The target is maltose acetyltransferase from Corynebacterium, possibly just one domain of it: MIASAGWEIAHPIVVGKQAWLGAGVIVLPGVTIGERAVIGAGSVVTHDIPDDTIAYGNPARVIRTANPHTTYEL

The starting binder is a nanobody of 118 residues: QVQLVESGGGLVQAGGSLRLSCAASRSDIRIDAMGWYRQAPGKQRELVADIIPGVPPSYADSVKGRFTIARDNAKNTAYLQMNSLKPEDTAVYYCNAVILSGGRTELWGQGTQVTVSS

In silico complex, binder last:
């Protein structure tokens, strides 16, 4: 009867499909990053980020809606 | 109160170049994002180029390779270099800025006309 022997509390991080995270992004436990969201490099994500948005900063805050008709220059 | 002032628009022949400038009326505040939008007669306003901290500059597919956005943070000024202009680039170009401090504020310039003749 081992089912009652272990307890764990998980604060999963969820990263949506096609999300883009820049270098050095820190995501706290329990945060969901939405689908196609863009997180600027060096950001600290402390709260959920909606689908189709661009966020930056520490704490990361939404700056704009991501535009599906644009591309990024490298 | 912060205002955005665009300049550099005008009439140019196809294949020509223009350089748009967008200056914020104050340089002592942090502007978090700056970008350019355009609206042609009878069409919806569209994002042309955007510059956001920590994200590579982004461009509309129709202008990629021809337009370049740049920013001078010390002057709170954004620039749009427009090369190889086409008649379909004819539109009013609007500067846009986002300020995050104290809550999110979005600012728009008055617009500058760009006309590309064939």
């Amino acid at each position: 009867m081992i089912a009652s022997a272990g307890w764990e509390i998980a604060h999963p991080i969820v990263v949506g499909k096609q999300a883009w995270l820049g270098a050095g992004v820190i995501v706290l436990p329990g945060v969901t990053i939405g689908e196609r969201a863009v997180i600027g490099a060096g950001s600290v994500v402390t709260h959920d980020i909606p689908d189709d948005t661009i966020a930056y900063g520490n704490p990361a805050r939404v700056i704009r809606t991501a535009n599906p008709h644009t591309t990024y220059e490298l | 109160q912060v205002q955005l002032v665009e300049s550099g628009g005008g009439l140019v022949q196809a294949g020509g170049s223009l350089r748009l400038s967008c200056a914020a009326s104050r340089s002592d505040i942090r502007i978090d994002a700056m970008g350019w939008y355009r609206q042609a007669p009878g069409k919806q306003r569209e994002l042309v180029a955007d510059i956001i901290p920590g994200v590579p500059p982004s461009y509309a597919d129709s202008v990629k390779g021809r337009f370049t956005i740049a920013r001078d943070n010390a002057k709170n000024t954004a620039y749009l270099q427009m090369n190889s202009l086409k008649p379909e680039d004819t539109a009013v170009y609007y500067c846009n800025a986002v300020i995050l401090s104290g809550g999110r504020t979005e600012l728009w310039g008055q617009g500058t006309q760009v006309t590309v003749s064939s």

The site combines target strand residues I54, Y56, R61 to R64 and T70 to Y72 with loop residues including W20, V38, A41 and E73. The binder meets it mainly through its CDR2 and CDR3 loops and some framework. Numbering runs sequentially along each chain, not by an antibody scheme.

Every structure and outcome here is a model's prediction, not an experimental result. Each trial mutates the template, the best binder so far.

Is the G54S, R104M, E106R variant predicted to bind worse than the template? In CDR2, G54 forms a backbone hydrogen bond with target A41. In CDR3, R104 bonds to the backbone of target I63, and E106 forms a salt bridge with target R64. Yes, it is worse. S54 only leans on A41, M104 hardly reaches the target, and R106 takes over the bond to I63. The lost bond to A41 and the lost salt bridge could both contribute.

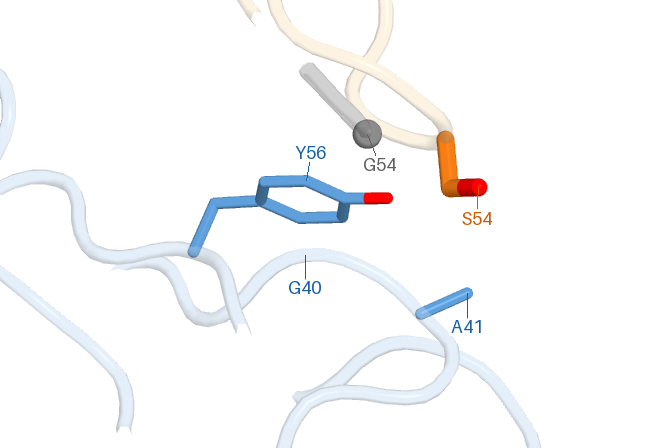
G54S beside target G40, A41 and Y56, with the old side chain gray, the new one orange and the target blue. The close-ups each come from a single predicted structure, whose polar contacts are dashed; only those that persist from model to model count as bonds in the text.

Are D50R and P53L bad news for predicted binding? In CDR2, D50 forms a salt bridge with target R64, and P53 rests against target Y56. Yes, very bad news. The model finds no reliable placement for the binder. Setting one arginine against another plausibly causes repulsion, though P53L may share the blame.

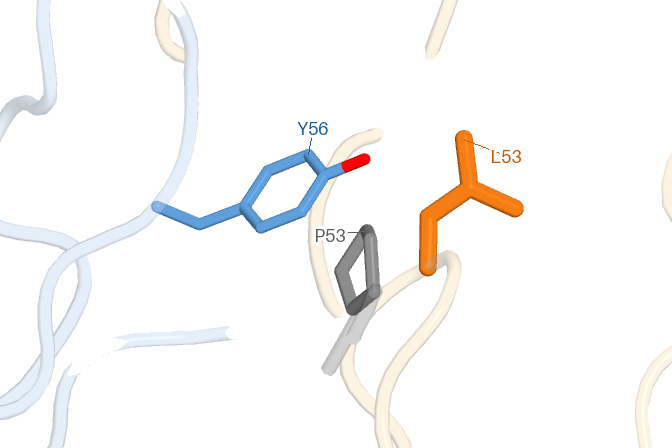
P53L near target Y56, laid onto the template's pose.

Do D50N, S58H and Y59F loosen the predicted hold? D50 pairs with target R64, S58 touches target Y72, and Y59 lies against target E73 while bonding backbone to backbone with target T71. Yes, greatly. No trustworthy complex emerges. Asparagine lacks the charge for a salt bridge, which makes D50N a suspect, but it is not tested alone.

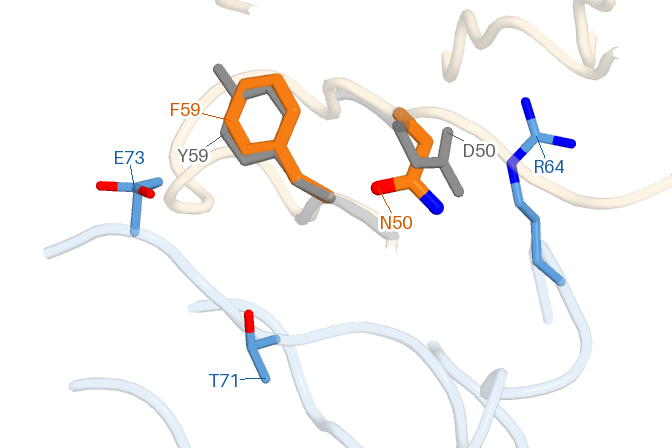
Y59F and D50N near target R64, T71 and E73, laid onto the template's pose.

Does Y59N, which removes the ring lying against target E73, improve predicted binding, or is it a liability? Neither; it is about neutral, and the template stays. N59 keeps the backbone bond to target T71, suggesting that the main chain matters more here than the ring.

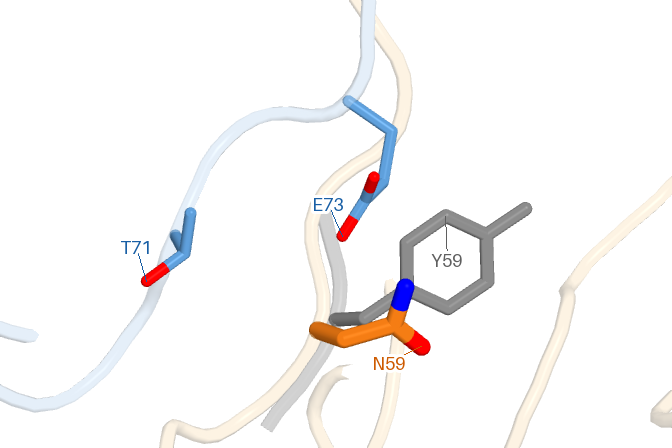
Y59N with target T71 and E73.

Is the V55N variant expected to bind worse? V55, in CDR2, nestles against target V38 and Y72. Yes, far worse. Its position on the target becomes uncertain. A polar amide is probably a poor substitute for valine against these hydrophobic surfaces.

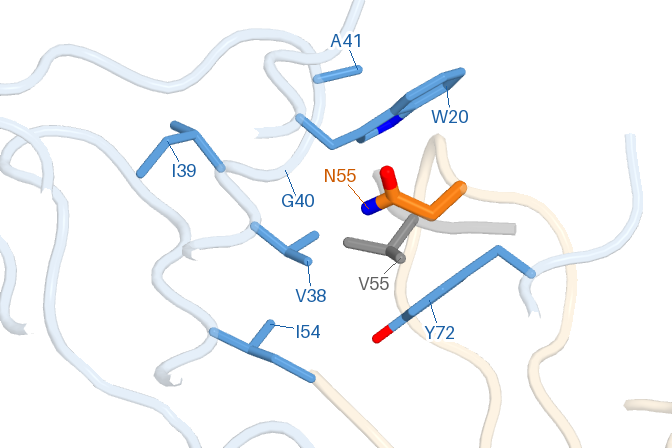
V55N among target W20, V38, I39, G40, A41, I54 and Y72.

Do D50V, Y59N and L100I spell trouble for modelled binding? D50 pairs with target R64, and Y59 meets target T71 and E73. L100, in CDR3, lies against target R61 and I63 and makes a backbone bond to R61. Yes, serious trouble. The binder cannot be placed dependably. Since Y59N is tolerated alone, suspicion falls on the lost charge at 50 or the reshaped side chain at 100.

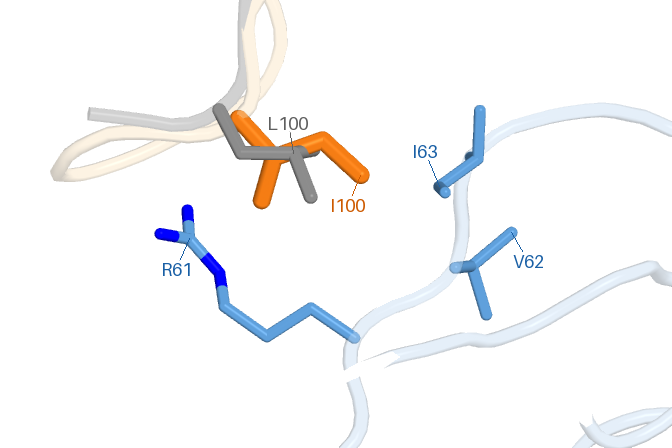
L100I near target R61, V62 and I63, laid onto the template's pose.

Do P53L and R104Q reduce the expected grip? P53 touches target Y56, and R104 bonds to the backbone of target I63. Yes, sharply. No credible arrangement appears. Leucine may fit poorly beside Y56, or the shorter glutamine may miss the backbone.

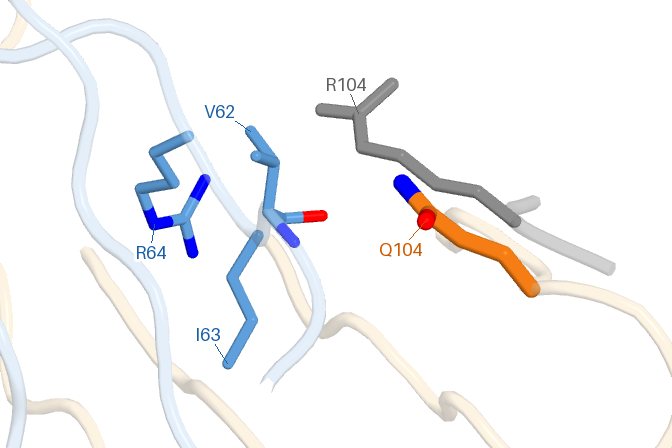
R104Q with target V62, I63 and R64.

Does L100F help predicted binding or harm it? The leucine sits against target R61 and I63. It does great harm. The model cannot settle on a complex, perhaps because a rigid ring is hard to accommodate there.

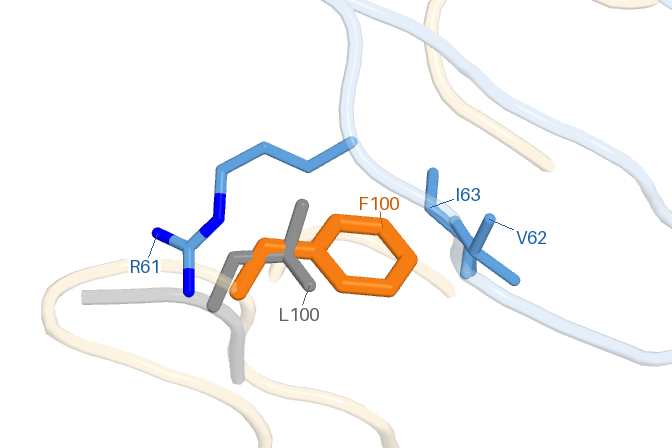
L100F near target R61, V62 and I63, laid onto the template's pose.

Is L100F together with R104D predicted to be worse than the template? L100 contacts target R61 and I63, and R104 bonds to the backbone of I63. Yes, it is worse, though less so than L100F alone. F100 keeps both neighbors but loses the backbone bond to R61, while D104 forms a salt bridge with R61. That charge pair may explain the partial recovery.

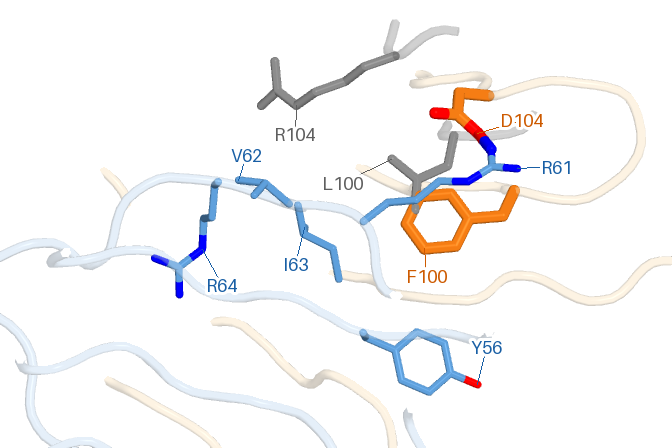
L100F and R104D with target Y56, R61, V62, I63 and R64.

Are A33L and P56S unwelcome for computed binding? A33, in CDR1, only grazes target I63 and R64, while P56, in CDR2, rests on target W20. Yes, they are a setback. L33 gains contact with I63 and R64, but S56 has no lasting partner, and binder Y37 loses its hydrogen bond to R64. Giving up proline's rigidity and its contact with tryptophan may outweigh the gain.

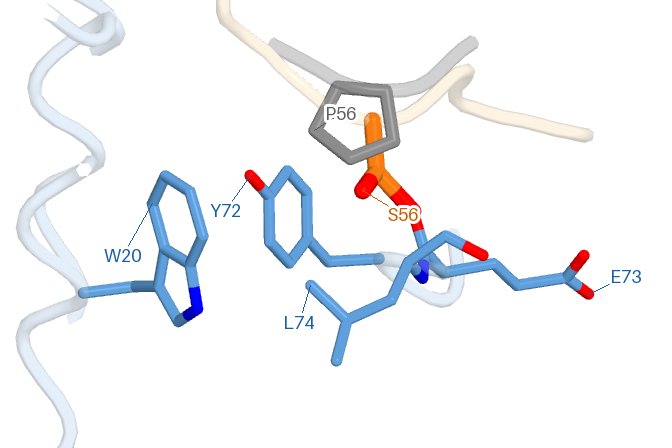
P56S with target W20, Y72, E73 and L74.

Do G54W and S101Q weaken the predicted hold? G54 makes its backbone bond to target A41, and S101, in CDR3, just brushes target R61. Yes, the hold is reduced. W54 keeps the bond and adds contact with target G40, A41 and Y56, while Q101 stays peripheral. These contacts do not explain the decline, though glycine can adopt backbone shapes that strain other residues.

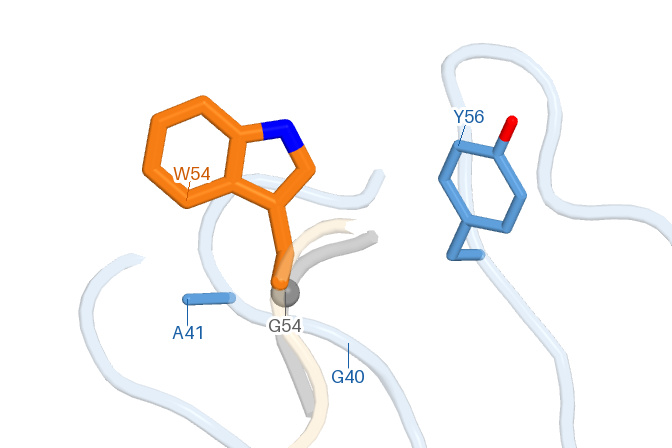
G54W with target G40, A41 and Y56.

Is P57I an asset or a liability for predicted binding? P57, in CDR2, bonds backbone to backbone with target E73. It is an asset, and the variant becomes the template. I57 keeps that bond, binder P56 now also reaches target Y72, and binder D61 rests against target H69 and T70. Isoleucine favors extended backbones, so it may help this stretch lie along the target.

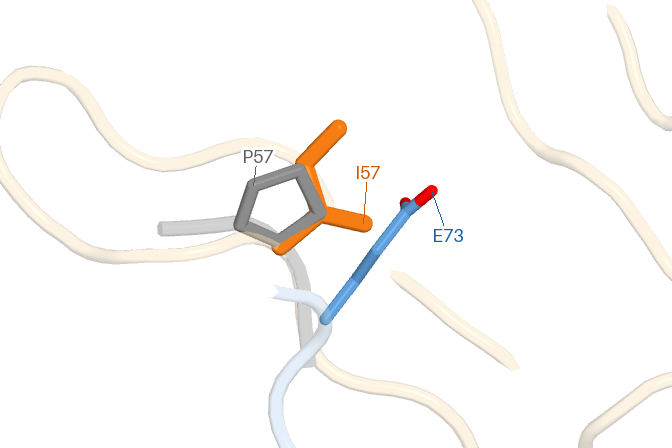
P57I with target E73.

Is the V55F, Y59Q, R104E variant predicted to bind worse than this template? V55 contacts target V38 and Y72, Y59 meets target T71 and E73, and R104 bonds to the backbone of target V62 and I63. Yes, far worse. No dependable complex forms in the model. Phenylalanine may crowd the valine's space, and glutamate cannot donate arginine's hydrogen bonds.

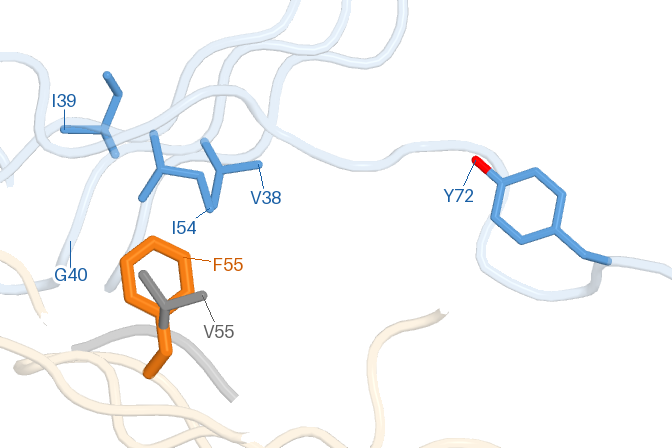
V55F among target V38, I39, G40, I54 and Y72.

Is P56M bad news for expected binding? The proline now touches both target W20 and Y72. Yes, very bad news. M56 leaves W20 and contacts target V38, I54 and Y72, while binder I52 and P53 lose contacts of their own. Hydrophobicity alone seems insufficient here; proline probably also shapes the loop.

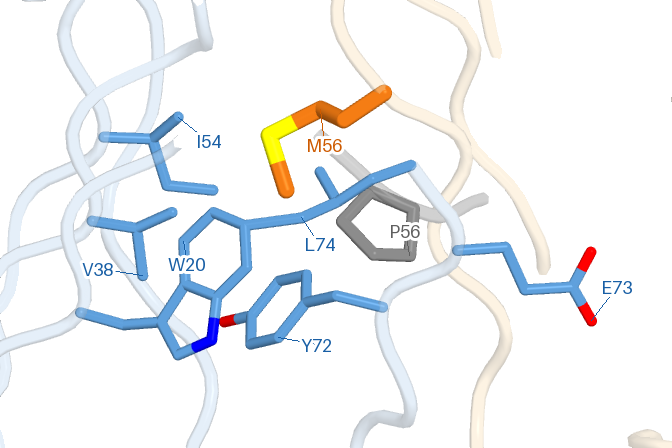
P56M with target W20, V38, I54, Y72, E73 and L74.

Do R30N, D50N and Y59F reduce the modelled hold? R30, in CDR1, skims target Y56, D50 pairs with target R64, and Y59 meets target T71 and E73. Yes, severely. The placement is unreliable. Every variant lacking D50 has fared this way, which implicates the salt bridge, although other mutations always come along.

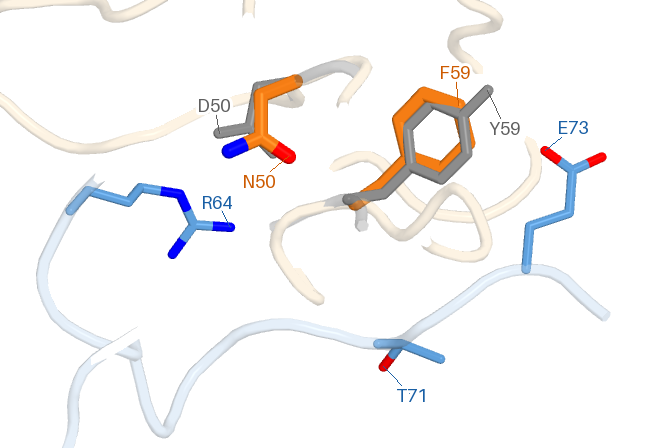
Y59F and D50N near target R64, T71 and E73, laid onto the template's pose.

Do Y59A and L100K improve predicted binding, or are they a liability? Y59 meets target T71 and E73, while L100 lies against target Y56 and I63 and bonds to target R61. They are a major liability. A59 keeps the backbone bond to T71, but K100 is left with only a faint touch on R61. Lysine likely suits neither the hydrophobic patch nor the nearby positive charge, though Y59A may contribute.

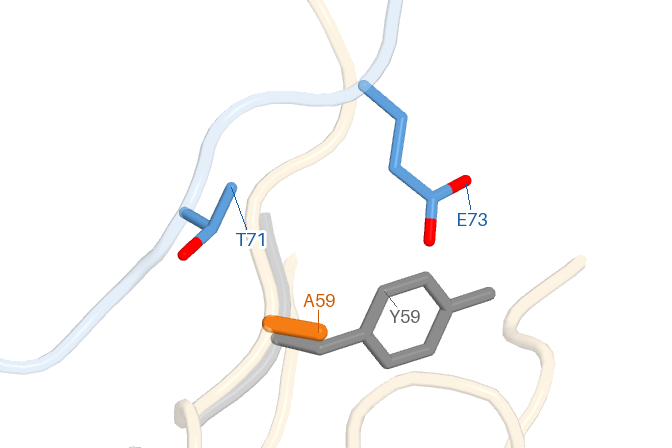
Y59A with target T71 and E73.

Is the R30K, P53V variant expected to bind worse? R30 skims target Y56, and P53 rests against it. No, it is better, and both mutations enter the template. K30 and V53 make much the same contacts as their predecessors, so the contacts do not explain the gain.

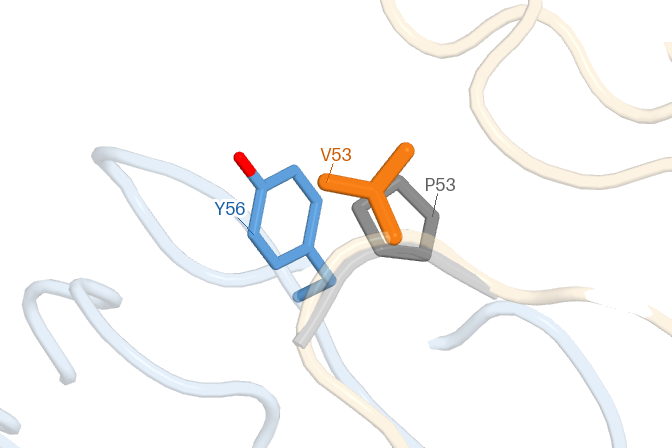
P53V with target Y56.

Are M34F, I99S and L100V bad news for predicted binding? M34 in CDR1 and I99 in CDR3 have no consistent target partner, while L100 contacts target Y56, R61 and I63. No, they are good news, and all three are kept. F34 grazes target R64, and S99 still has no partner. V100 lies against Y56, R61 and I63, though without the backbone bond. Binder D32 gains contact with Y56, and binder Y37 bonds to R64 again. A compact valine may fit better, but the credit cannot be divided.

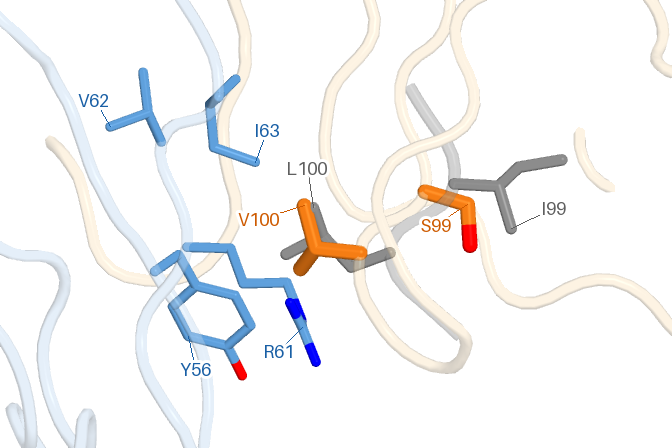
L100V and I99S with target Y56, R61, V62 and I63.

The best design carries R30K, M34F, P53V, P57I, I99S and L100V. It is predicted to bind far better than the start, with a confidently modelled interface: QVQLVESGGGLVQAGGSLRLSCAASRSDIKIDAFGWYRQAPGKQRELVADIIVGVPISYADSVKGRFTIARDNAKNTAYLQMNSLKPEDTAVYYCNAVSVSGGRTELWGQGTQVTVSS

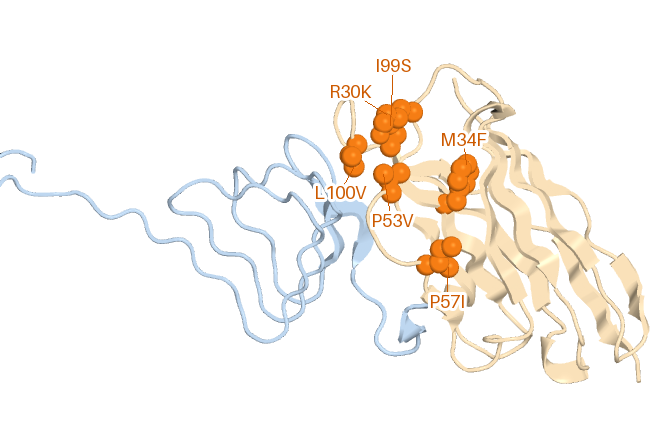
The final complex, with the target pale blue, the binder pale orange and side chains that differ from the start as orange spheres.

The predictions favor a binder that meets target R64 with an acidic D50, supported by hydrogen bonds from Y37 and N96. They favor backbone bonds from binder positions 54, 57 and 59 to target A41, E73 and T71. Glycine is best kept at 54, isoleucine beats proline at 57, and 59 can trade its ring for asparagine.

The hydrophobic surfaces appear to want compact binder side chains: V55 against target V38 and Y72, P56 against target W20 and Y72, V53 against target Y56, and V100 against target Y56, R61 and I63. Binder R104 adds hydrogen bonds to the backbone of target V62 and I63.

The clearest things to avoid, each tested alone, are asparagine at 55, methionine at 56 and phenylalanine at 100. Evidence from combined mutations also warns against removing the charge at 50, or placing leucine at 53 or lysine at 100.